# An Antibody Fv Against a YdhG-like Domain

The surface this antibody covers on its target, a bacterial YdhG-like domain-containing protein, is built from strands, their adjoining loops and a stretch of helix. Aromatic and aliphatic side chains lie there alongside charged ones. Every structure and outcome described here is predicted by computation, not measured.

Target sequence: MATTDKATKEQQAVVDKIDSMPEPYRSIGRRLHEAILSAGPKLKPRLWYGMPGYATGRSTPVIVFFRLDDELMTFGLTEKAQVQRDPAATDALLPCAWYLNEFDEATAVRVGEIVRSAFGE

Starting design: VH: QVQLVQSGAEVKKPGSSVKVSCKASGYTFTSADIEWVRQAPGQGLEWMGIILPSSGETDYNQRFKGRVTITADESTSTAYMELSSLRSEDTAVYYCARLDQERTYVATLWGQGTLVTVSS VL: DIVMTQTPLSLSVTPGQPASISCRSSQSDPRIQLLSTYHWYLQKPGQSPQLLIYEIYKRFSGVPDRFSGSGSGTDFTLKISRVEAEDVGVYYCMQRYLGSATFGQGTKLEIK

Numbering is sequential along each chain and follows no antibody convention. Antibody residues are marked heavy-chain or light-chain, and all others belong to the target.

At the start, heavy-chain L52, heavy-chain Y105 and light-chain L98 gather around the target's loop residue Y49. Salt bridges join heavy-chain E57 to R46, heavy-chain E74 to K6, and light-chain K58 to D70.

## The light-chain loops

With light-chain G99L, in CDR-L3, computed binding goes down. The glycine only grazes Y49, and the leucine variant cannot be placed reliably on the target. There may be no room for a side chain here, or the loop may need the backbone freedom of glycine.

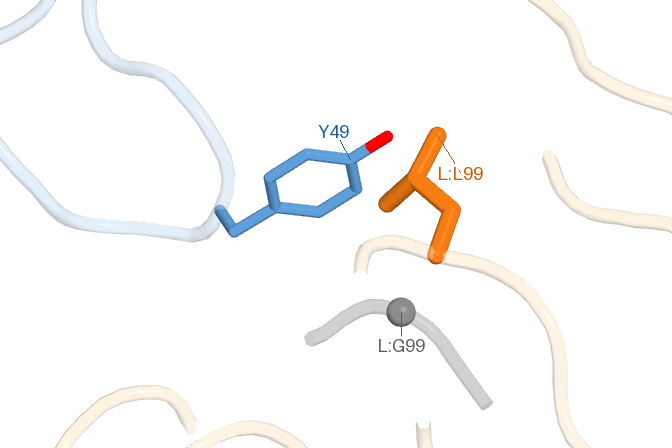
Light-chain G99L is shown beside Y49, with the old residue in gray, the new side chain in orange and the target in blue. Dashes in these pictures mark polar contacts in a single prediction; a bond that most other predictions lack is treated as absent in the text.

Light-chain L34N, in CDR-L1, leaves the modelled interaction about as strong as before. Leucine rests against T74 and makes a backbone hydrogen bond to R67, whereas asparagine hydrogen-bonds to T74 and Y99. Elsewhere, the bonds from heavy-chain S54 to R58 and from heavy-chain Q101 to G50 disappear. Gains and losses seem to cancel, and the leucine stays.

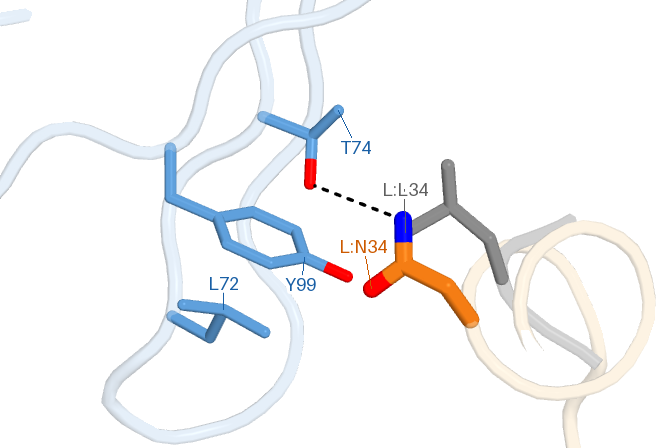
Light-chain L34N is shown with target residues L72, T74 and Y99.

## Around the target's Y49 loop

The CDR-H3 pair heavy-chain Q101E+Y105N is far inferior by the score. The glutamine lies against L47 and hydrogen-bonds to the G50 backbone, while the tyrosine covers Y49 and G50. The variant adds a charge, removes a ring and has no dependable bound arrangement. This result alone cannot divide the blame between the mutations.

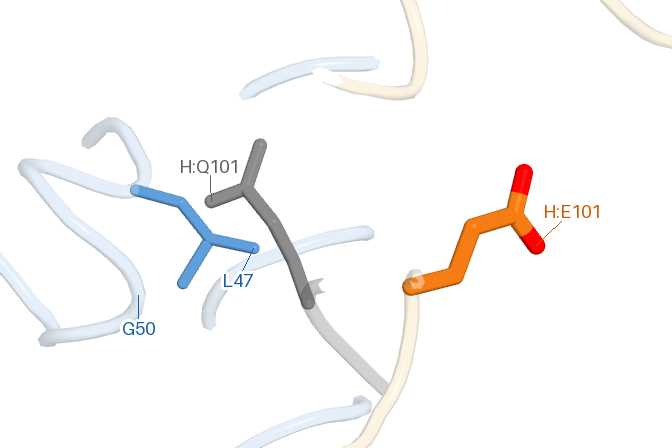
Heavy-chain Q101E is overlaid on the earlier design's pose, beside target residues L47 and G50.

Combining heavy-chain S54N + light-chain G99F makes the modelled interaction weaker. The serine, in CDR-H2, bonds to R58 through its backbone, and the glycine sits at the edge of Y49. The new contacts are too uncertain to read. Bulk at light-chain position 99 is again a plausible cause, though the asparagine may contribute.

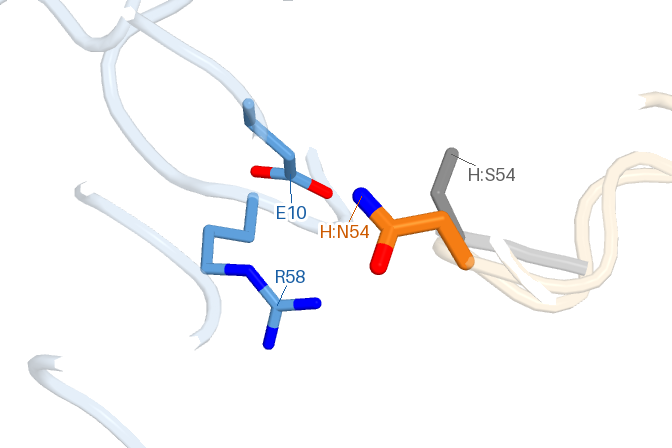
Heavy-chain S54N is overlaid on the earlier design's pose, near target residues E10 and R58.

Heavy-chain Y105I lowers computed binding. Tyrosine offers Y49 and G50 a broad, flat face, and with isoleucine the model finds no convincing placement. Hydrophobicity alone appears insufficient, perhaps because a branched side chain cannot lie against glycine as a ring can.

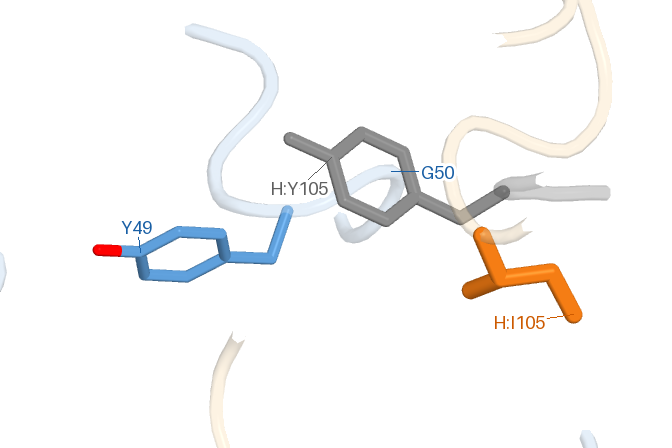
Heavy-chain Y105I is superimposed on the earlier design's pose, with target residues Y49 and G50.

Under heavy-chain Q101E alone, computed binding goes down sharply, so this mutation could account for the large loss in the earlier pair. Glutamate resembles glutamine in shape, but its side chain is charged and cannot donate a hydrogen bond. No trustworthy complex emerges, probably because a carboxylate is costly to bury beside L47 and the G50 backbone.

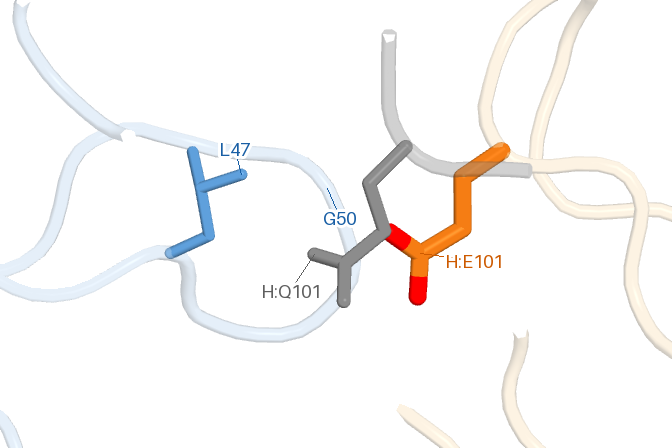
Heavy-chain Q101E is shown with target residues L47 and G50.

The CDR-H2 charge reversal heavy-chain E57K is inferior by the score. Glutamate forms a salt bridge with R46, which lysine would be expected to repel, although the variant's geometry is unresolved. The starting design remains the best design so far.

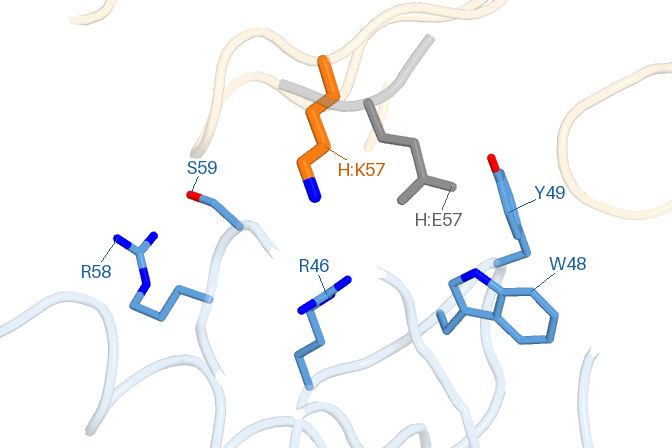
Heavy-chain E57K is shown among target residues R46, W48, Y49, R58 and S59.

## CDR-H3 and CDR-L1

With heavy-chain E102M, the modelled interaction gets stronger. Glutamate only brushes K17 and S20, whereas methionine settles against the helix residues D16 and K17. A flexible, neutral side chain can follow the hydrocarbon stem of a lysine and may also avoid repulsion from D16. The mutation is carried forward.

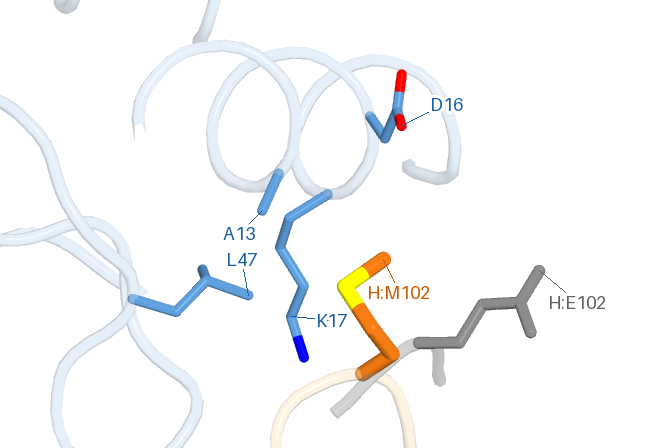
Heavy-chain E102M is shown with target residues A13, D16, K17 and L47.

Adding heavy-chain R103E + light-chain R31Y raises computed binding further. Both arginines make only glancing contact with the target. The new glutamate forms a backbone hydrogen bond to K17 and replaces a positive charge near that lysine. The tyrosine, in CDR-L1, hydrogen-bonds to the L77 backbone and leans on C96.

Nearby, light-chain L34 trades its bond to R67 for packing against Y99, and light-chain L35 loses contact with M51. Neither mutation can be credited separately, and both enter the best design so far.

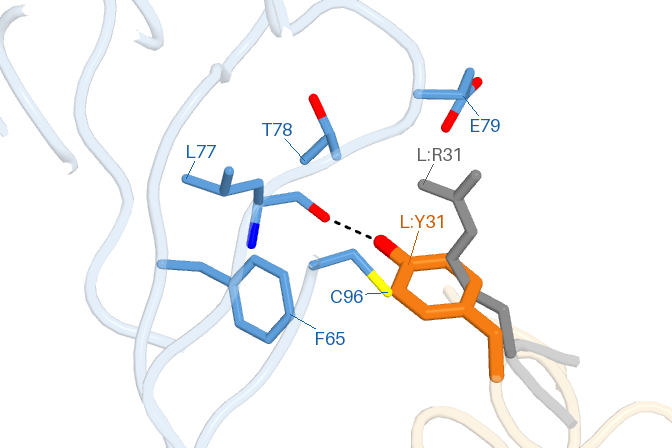
Light-chain R31Y is shown with target residues F65, L77, T78, E79 and C96.

On this background, heavy-chain Y105V makes the modelled interaction much weaker. The ring that covers Y49 and G50 is gone, and the variant cannot be positioned with confidence. Like the isoleucine result, this suggests that the loop needs a broad aromatic partner.

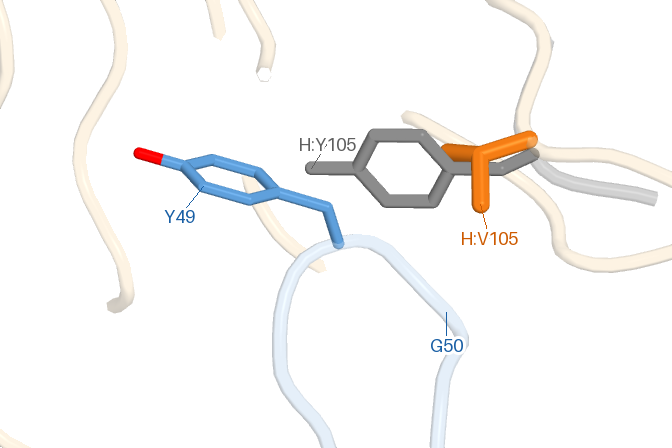
Heavy-chain Y105V is overlaid on the earlier design's pose, beside target residues Y49 and G50.

Heavy-chain Q101S is about level by the score and is not kept. Serine preserves the backbone bond to K17 and the contact with L47 but loses the bond to G50, while heavy-chain L52 gains contact with W48. The G50 bond thus looks dispensable, which points to charge as the trouble with glutamate here.

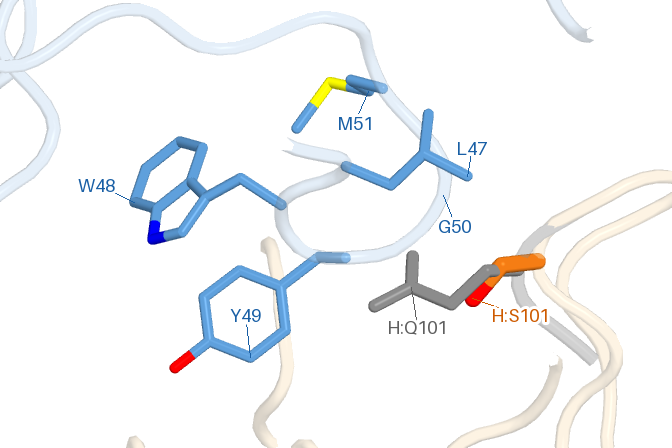
Heavy-chain Q101S is shown with target residues L47, W48, Y49, G50 and M51.

## CDR-H2 and its surroundings

Computed binding goes up with heavy-chain P53V, which joins the best design so far. Neither proline nor valine touches the target consistently, so direct contacts do not explain the gain. The neighbouring heavy-chain S54 does acquire a hydrogen bond to E10, suggesting that the loop adjusts once the rigid proline is gone.

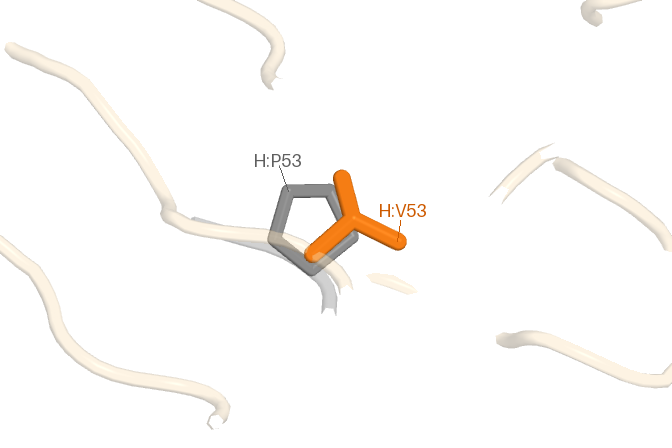
Heavy-chain P53V is shown with no target residue near enough to draw.

Heavy-chain S54Y + light-chain L34F leaves computed binding essentially unchanged. The tyrosine keeps the backbone bond to R58 and spreads over K6, E10, R46 and R58, but gives up the hydrogen bond to E10. The phenylalanine reaches L72 as well as T74 and Y99.

Heavy-chain E74 gains packing against K6 and a salt bridge to R58, and heavy-chain Q101 bonds to the Y49 backbone. However, hydrogen bonds from heavy-chain E57 to W48 and from light-chain Y31 to L77 are lost. These losses may offset the wider contact, and neither mutation is retained.

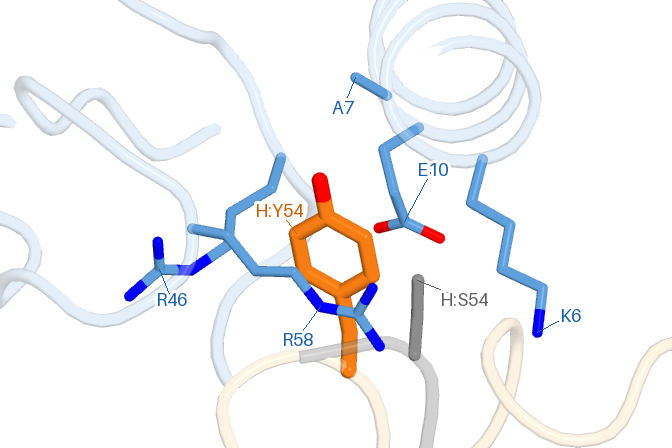
Heavy-chain S54Y is shown with target residues K6, A7, E10, R46 and R58.

Heavy-chain S55Y weakens the modelled interaction. Serine makes a backbone hydrogen bond to S59, whereas tyrosine presses against E10 and R46 and bonds to the L47 backbone. Heavy-chain S54 loses its bond to E10, and heavy-chain E57 loses both its R46 salt bridge and its W48 hydrogen bond. The ring seems to displace more useful interactions than it supplies.

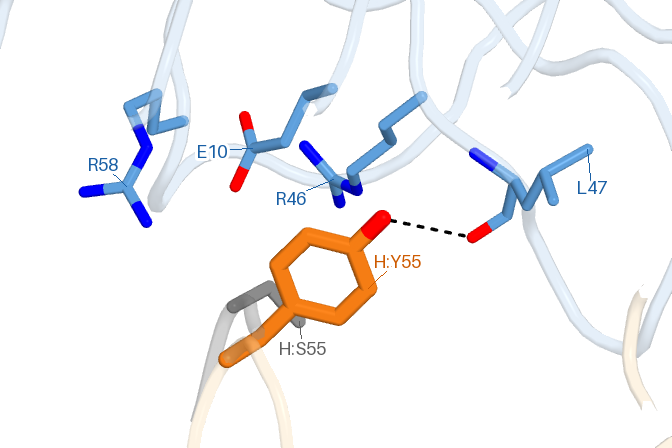
Heavy-chain S55Y is shown with target residues E10, R46, L47 and R58.

## The whole interface

The best design overall carries heavy-chain P53V+E102M+R103E and light-chain R31Y. It is far superior to the start by the score, and its interface is predicted with moderate confidence.

Final design: VH: QVQLVQSGAEVKKPGSSVKVSCKASGYTFTSADIEWVRQAPGQGLEWMGIILVSSGETDYNQRFKGRVTITADESTSTAYMELSSLRSEDTAVYYCARLDQMETYVATLWGQGTLVTVSS VL: DIVMTQTPLSLSVTPGQPASISCRSSQSDPYIQLLSTYHWYLQKPGQSPQLLIYEIYKRFSGVPDRFSGSGSGTDFTLKISRVEAEDVGVYYCMQRYLGSATFGQGTKLEIK

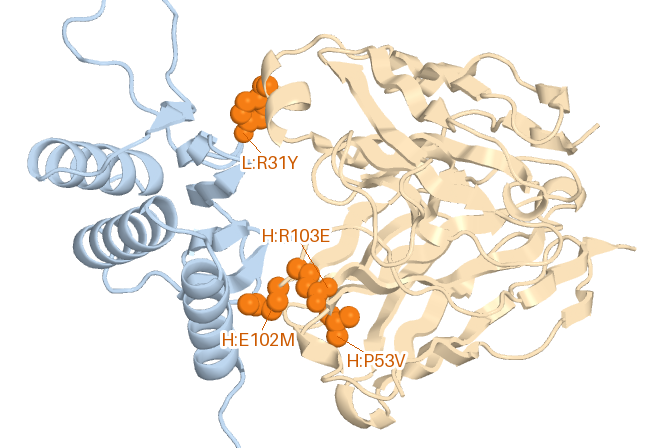
The final complex shows the target in pale blue and the antibody in pale orange, with side chains that differ from the start as orange spheres.

The predictions favor a nonpolar cover over the target's W48, Y49 and G50, formed by the ring of heavy-chain Y105 with heavy-chain L52 and light-chain L98. At the helix they favor neutral, flexible methionine at heavy-chain 102. Glutamate at heavy-chain 103 and tyrosine at light-chain 31 are supported as a pair. CDR-H2 does best with valine in place of proline at heavy-chain 53, a small serine at 55 and an acid at 57 facing R46. The salt bridges from heavy-chain E74 and light-chain K58 persist, though no variant tests them.

The predictions argue against a negative charge at heavy-chain 101, where glutamine and serine both serve, and against a positive charge at heavy-chain 57. They also disfavor branched aliphatic side chains at heavy-chain 105 and bulky ones at heavy-chain 55 or light-chain 99.